The target is a DUF6508 domain-containing protein from Bacillota.

Target sequence: MPYVNYGREAITFEKAVYKFVDEHPEYDMKNYGEILEKVGIEWGINSMESAIVDDLDARTVLALLIGAIRADRFCEGALLGFMKSGAIQRWLVRLKELDL

Starting nanobody, numbered sequentially along the chain: QVQLVESGGGLVQAGGSLRLSCGASGTTSIVNGFGWYRQASGKQRELVASINSRGSTEYADSVKGRFTISRDNAKNTVYLQMNSLKPEDTAVYYCKAFLLENNNFLEYWGQGTQVTVSS

In silico complex, binder last:
Amino acid sequence: MPYVNYGREAITFEKAVYKFVDEHPEYDMKNYGEILEKVGIEWGINSMESAIVDDLDARTVLALLIGAIRADRFCEGALLGFMKSGAIQRWLVRLKELDL
Amino acid sequence: QVQLVESGGGLVQAGGSLRLSCGASGTTSIVNGFGWYRQASGKQRELVASINSRGSTEYADSVKGRFTISRDNAKNTVYLQMNSLKPEDTAVYYCKAFLLENNNFLEYWGQGTQVTVSS
Repeated sequence: MPYVNYGREAITFEKAVYKFVDEHPEYDMKNYGEILEKVGIEWGINSMESAIVDDLDARTVLALLIGAIRADRFCEGALLGFMKSGAIQRWLVRLKELDL
Repeated sequence: QVQLVESGGGLVQAGGSLRLSCGASGTTSIVNGFGWYRQASGKQRELVASINSRGSTEYADSVKGRFTISRDNAKNTVYLQMNSLKPEDTAVYYCKAFLLENNNFLEYWGQGTQVTVSS
């Protein structure tokens, strides 16, 4: 398997997510913590990784993405951890099912 | 329980400098990250600068080159050196501490310190 530089790809991914959120203020991502709380997801590694996304709407899945990116700002490696666990992939697949 | 106390705010003329400090107490663990935020009257609170436990920093575009965030891990203290101050920097400045405890992300906020820059 070819080597993948997660640092550069993570930066590109974060920028794409922020661009989308900036273009769609109706999702109200400054309140991502409240959005997660309303569906019983704690802002933390275990709760977010174990979240069942099959019935979550786009706004809530975006809140998972934003929550991971925000945590990475202060806790280096948090976003990479969510990528390696498969959580980011599951959230992106769900967003694709919901037509982004 | 973690408590944050900001200090160093005040009144300064445009072009001047201030240094803000924020000490975290109530934990023996090194705080994972610190941020400085500010809120001008009638505006939303905005990130000014952040620093993680390894010293990696981010800055708002409006303060790049003028402000410097730093930390002293032994004291669980974060600093904001503010140079070349402008009247638009006038705001209440808040310290935030970010911790990872038992795999939960926790944020703690200080009470804020007023910075006023006169022309």

All structures and outcomes described here were predicted by computation and judged at the binding interface; none was measured.

Trial 1 made the CDR3 substitution F105I, and predicted binding was sharply reduced. Phe105 had rested against the target's Trp43, Gly44, Ile45, Ala71 and Phe82, with a backbone hydrogen bond to Trp43. With isoleucine, the complex could not be modelled reliably. A shorter, branched side chain probably could not fill this largely hydrophobic site as a flat ring did.

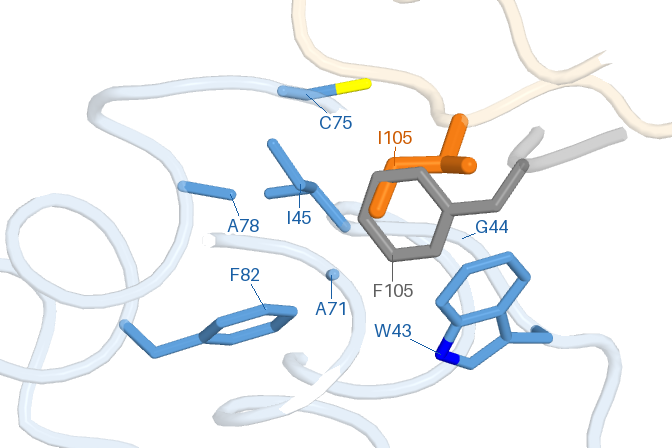
F105I is shown with target residues including Trp43, Ile45, Ala71 and Phe82, with the old side chain gray, the new one orange and the target blue. The close-ups each come from a single predicted structure, whose polar contacts are dashed; some don't hold up in repeat predictions, and the text doesn't count them.

In trial 2, S53D in CDR2 improved predicted binding. Ser53 had only grazed the target's Phe74. Asp53 made a backbone-to-backbone hydrogen bond with that residue, packed against Cys75 and hydrogen-bonded to the backbone of Glu76. A short carboxylate can accept a bond from a backbone amide, which may explain why it suited this loop despite the neighbouring acid. This design became the parent.

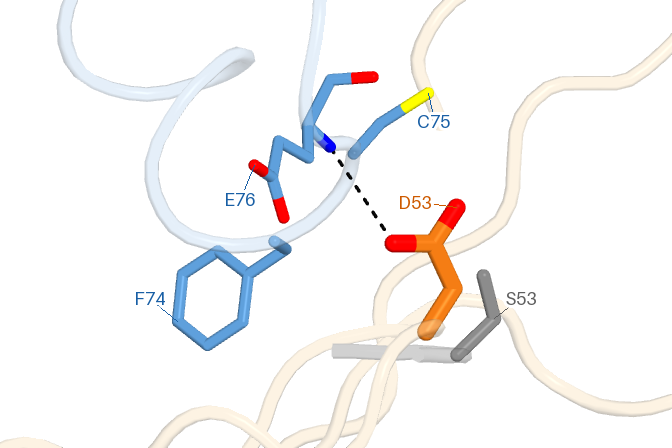
S53D is shown beside the target's Phe74, Cys75 and Glu76.

Trial 3 tested F98Y in CDR3, which reduced predicted binding. Phe98 had contacted the target's Trp43, Ala71, Phe74 and Cys75, whereas tyrosine kept only the two aromatic partners. The binder's Ser50 and Asn52 gained hydrogen bonds to target Arg73, but Asp53 lost both of its own and Lys96 left target Phe74. The added hydroxyl seemed to fit poorly in a snug, nonpolar site, shifting the surrounding contacts.

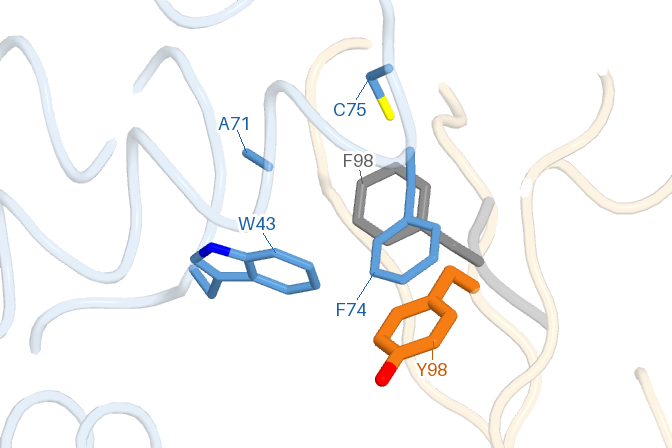
F98Y is shown with the target's Trp43, Ala71, Phe74 and Cys75.

With R54A in CDR2, trial 4 improved predicted binding. Arg54 had formed a salt bridge with the target's Glu76 in the starting design, but in the parent it merely packed against that residue, and alanine did the same. The contacts did not explain the gain, though shedding a long, flexible side chain with no charge partner may have helped. R54A was carried forward.

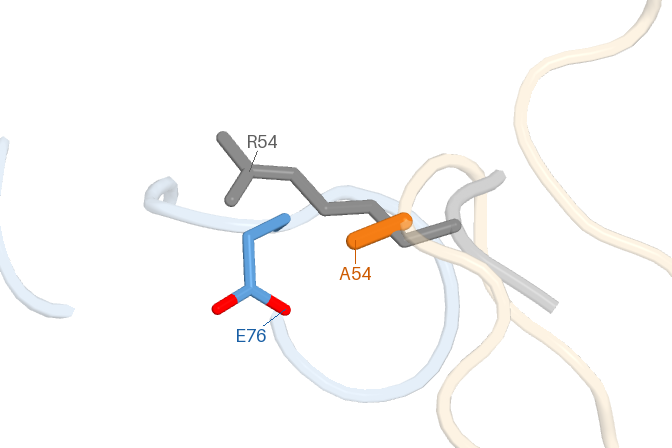
R54A is shown next to the target's Glu76.

Trial 5 introduced N52F in CDR2, and predicted binding fell steeply. Asn52 had packed against the target's Phe74 and hydrogen-bonded to Glu76. The phenylalanine variant gave no dependable binding arrangement. Its ring could not supply that hydrogen bond and was probably too bulky for the space.

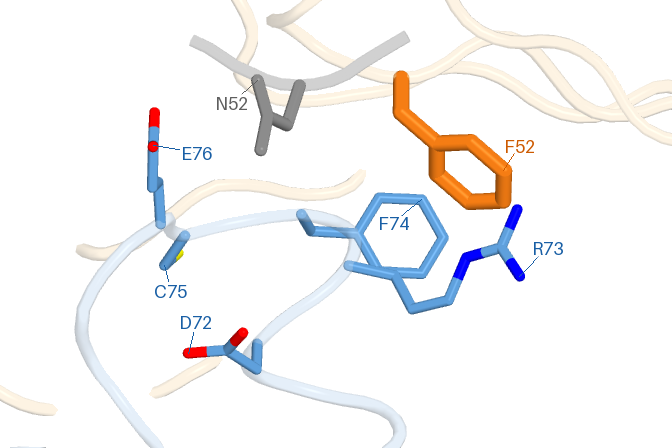
N52F is shown against the target's Asp72, Arg73, Phe74, Cys75 and Glu76.

D53K, in trial 6, reduced predicted binding. Lysine made no lasting target contact, giving up the links from Asp53 to the target's Phe74, Cys75 and Glu76. The binder's Asn52 also lost its hydrogen bond to Glu76, and new contacts from binder residues 32, 50 and 56 did not compensate. A positive charge might have seemed a natural match for Glu76, but the useful partner here appeared to be its backbone.

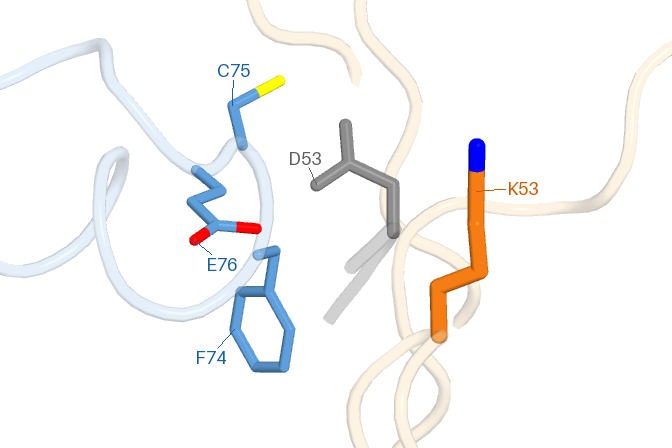
D53K is shown with the target's Phe74, Cys75 and Glu76.

Trial 7 made F105Y and left predicted binding essentially unchanged. Tyrosine kept the backbone hydrogen bond to the target's Trp43 and the packing against Trp43, Gly44, Ala71 and Phe82, losing only Ile45. Set beside the isoleucine result, this suggested that the aromatic ring was what mattered, and that a hydroxyl was tolerated better here than at binder position 98. The parent retained Phe105.

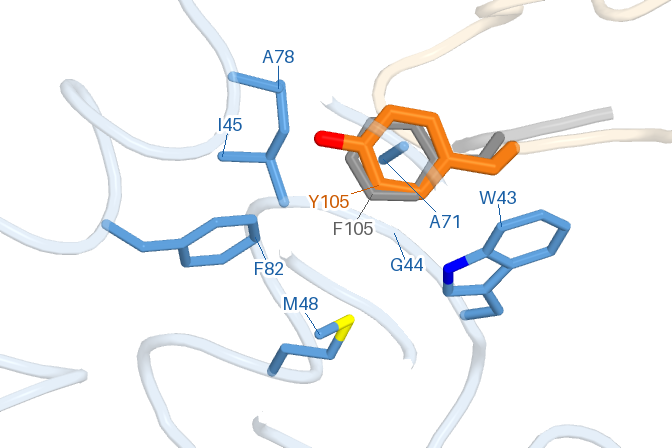
F105Y is shown among target residues including Trp43, Gly44, Ile45, Ala71 and Phe82.

In trial 8, the CDR3 substitution N104D greatly reduced predicted binding. Asn104 had only brushed the target's Glu42, Trp43 and Gly44, yet replacing its amide with an acid left no credible model of the complex. Since the two side chains are nearly the same size, repulsion from Glu42 was a plausible cause.

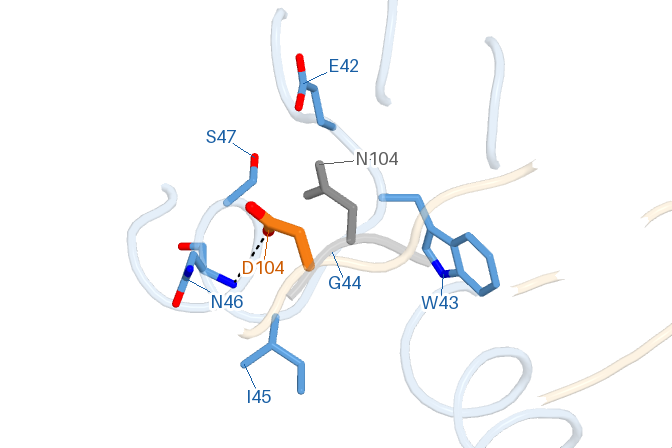
N104D is shown alongside the target's loop residues Glu42, Trp43 and Gly44 and their neighbours.

Predicted binding after K96Y, at the base of CDR3, was improved in trial 9. Both lysine and tyrosine packed against the target's Phe74, but the binder's Gly33 now also formed a backbone-to-backbone hydrogen bond with it. A ring probably offered Phe74 a better surface than a flexible, charged chain, and may have settled it against CDR1. The substitution joined the parent.

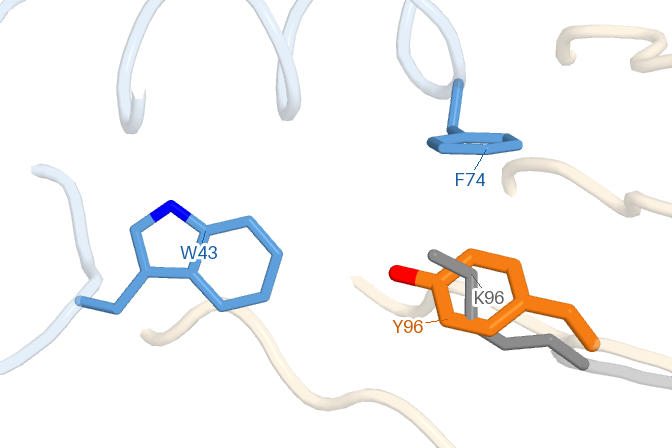
K96Y is shown with the target's Trp43 and Phe74.

Trial 10 combined G35L in CDR1 with D53E in CDR2, and predicted binding was much reduced. Gly35 had lain just within reach of the target's Phe74, while Asp53 had contacted Cys75 and the backbone of Glu76. No reliable complex emerged. Leucine may have crowded Phe74, or the longer acid may have overshot its backbone partner, but the two effects could not be separated.

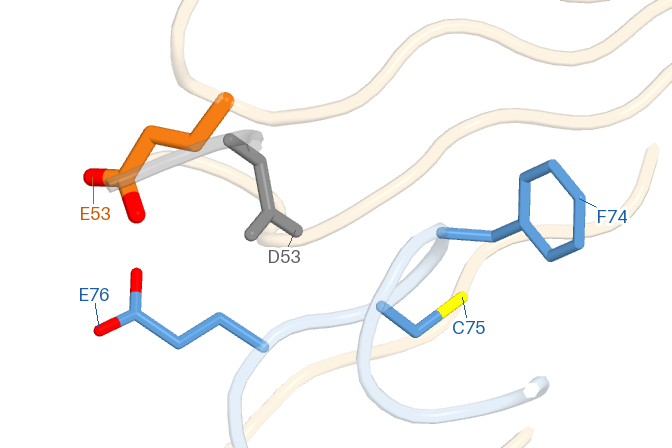
D53E is shown beside the target's Phe74, Cys75 and Glu76.

Trial 11 added a methyl group to CDR1 through G33A, reducing predicted binding. Alanine packed against the target's Phe74, but the backbone hydrogen bond made by glycine was gone. The binder's Ser50 and Asn52 also lost their packing against Phe74, and Ser50 against Arg73, while Asn104 gained a hydrogen bond to target Glu42. Even this small side chain seemed to obstruct the close approach that glycine allowed.

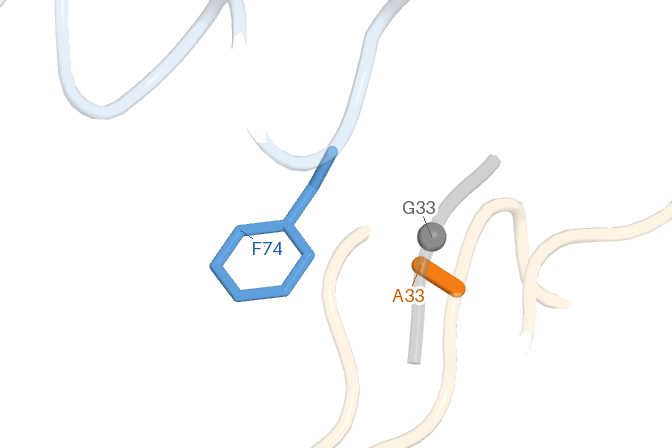
G33A is shown next to the target's Phe74.

N52E followed in trial 12 and lowered predicted binding. Like asparagine, glutamate packed against the target's Phe74, and it hydrogen-bonded to the backbone of Glu76, but it also brought two negative charges close together. The binder's Asp53 lost its contacts with target Cys75 and Glu76, and Ala54 lost its contact with Glu76. Together with N52F, this suggested that the position suited a small, neutral, polar side chain.

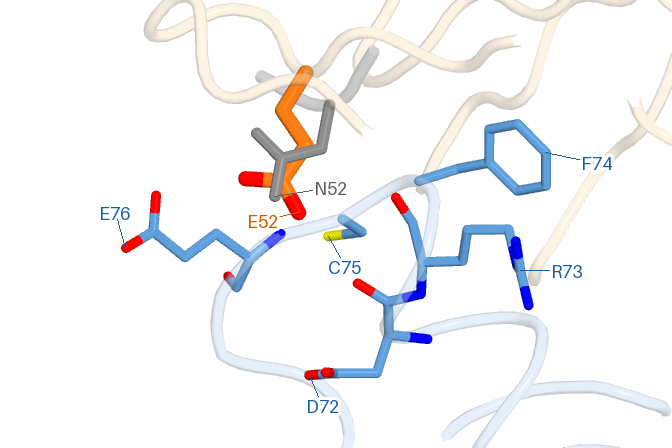
N52E is shown with the target's Asp72, Arg73, Phe74, Cys75 and Glu76.

In trial 13, E58D in CDR2 made no appreciable difference to predicted binding. Both acids formed a salt bridge with the target's Arg73, whose long, flexible side chain could presumably adjust to the shorter partner. Glu58 stayed in the parent.

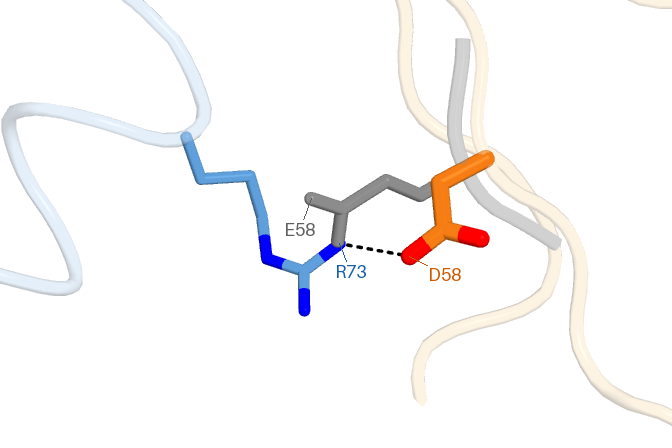
E58D is shown with the target's Arg73.

Trial 14 made N104L/L106Y in CDR3, and predicted binding improved. Leu104 packed against the target's Glu42, where asparagine had made only glancing contact. Tyr106 lightly touched target Trp43, where leucine had had no consistent partner. Leu104 may have covered the nonpolar stem of Glu42 without the repulsion suspected for aspartate, but neither substitution was tested alone, so the gain belonged to the pair. Both were carried forward.

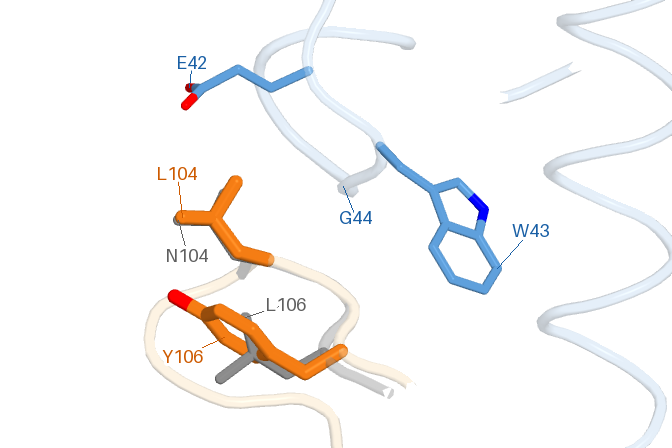
N104L/L106Y is shown with the target's Glu42, Trp43 and Gly44.

With E107I in CDR3, trial 15 strongly reduced predicted binding. Glu107 had packed against the target's Trp43 and formed a salt bridge with Arg70, and isoleucine preserved only the packing. The backbone hydrogen bond to target Phe74 passed from the binder's Gly33 to Asp53, and the binder's Leu47 and Ser50 no longer packed against target Arg73. The charge pair had probably helped to hold the whole binder in position.

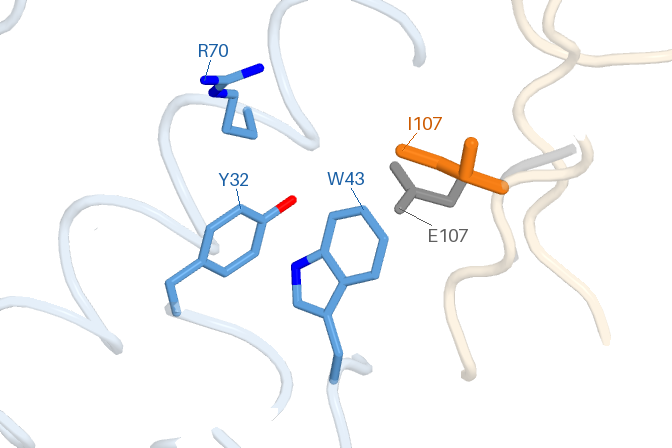
E107I is shown with the target's Tyr32, Trp43 and Arg70.

Trial 16 paired F34M in CDR1 with Y96R in CDR3, and predicted binding dropped markedly. Binder residue 34 remained in marginal contact with the target's Phe74, but Arg96 lost the packing that Tyr96 had made there and found no stable partner. Again Asp53 replaced Gly33 in the backbone bond to Phe74, and Leu47 and Ser50 lost their packing against target Arg73. Losing the ring at position 96 would fit the earlier gain from K96Y, although methionine may also have disturbed the nanobody's core.

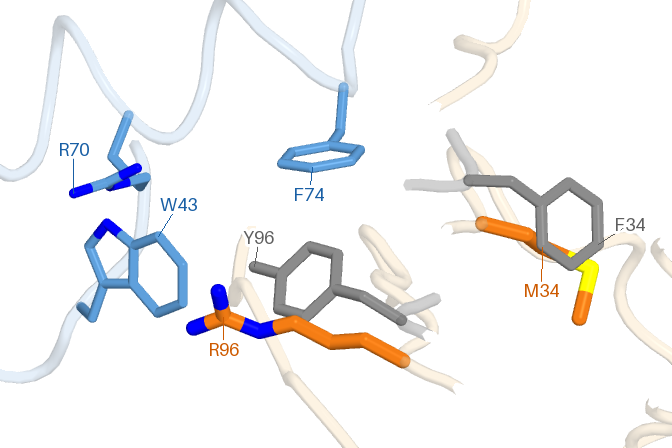
F34M/Y96R is shown with the target's Trp43, Arg70 and Phe74.

The best design was the one from trial 14, carrying S53D/R54A/K96Y/N104L/L106Y. Its predicted binding was greatly improved over the start, and its interface was modelled with confidence.

Final sequence: QVQLVESGGGLVQAGGSLRLSCGASGTTSIVNGFGWYRQASGKQRELVASINDAGSTEYADSVKGRFTISRDNAKNTVYLQMNSLKPEDTAVYYCYAFLLENNLFYEYWGQGTQVTVSS

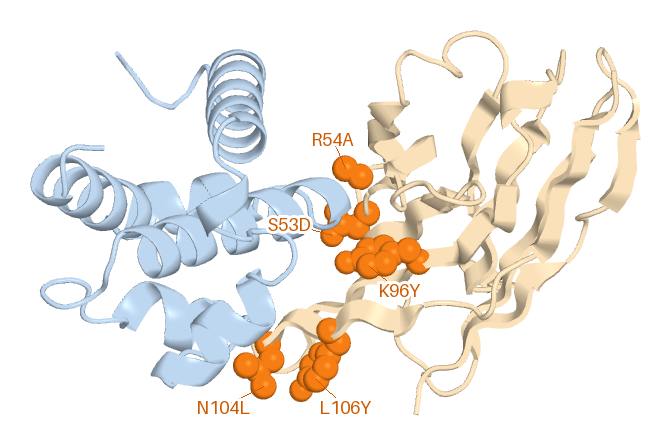
The whole final complex is shown with the target pale blue, the binder pale orange and the side chains that differ from the start as orange spheres.

Overall, the predictions favored a binder that gripped two neighbouring parts of this target. At the hydrophobic patch around the target's Trp43, Ile45, Ala71 and Phe82, they favored an aromatic ring at binder position 105 and phenylalanine at 98, with backbone hydrogen bonds from binder residues 103 and 105. Leu104 and Tyr106 helped as a pair at its edge. Along the target's Phe74, Cys75 and Glu76, they favored tyrosine at binder position 96, glycine at 33, asparagine at 52, aspartate at 53 and alanine over arginine at 54. Binder acids met the two target arginines: Glu107 paired with Arg70, and either glutamate or aspartate at 58 with Arg73.

The predictions argued against isoleucine at binder positions 105 and 107, a ring hydroxyl at 98, added bulk at 33 or 52, and lysine at 53. They also disfavored acids at 52 and 104, whose side chains lay close to the target's Glu76 and Glu42.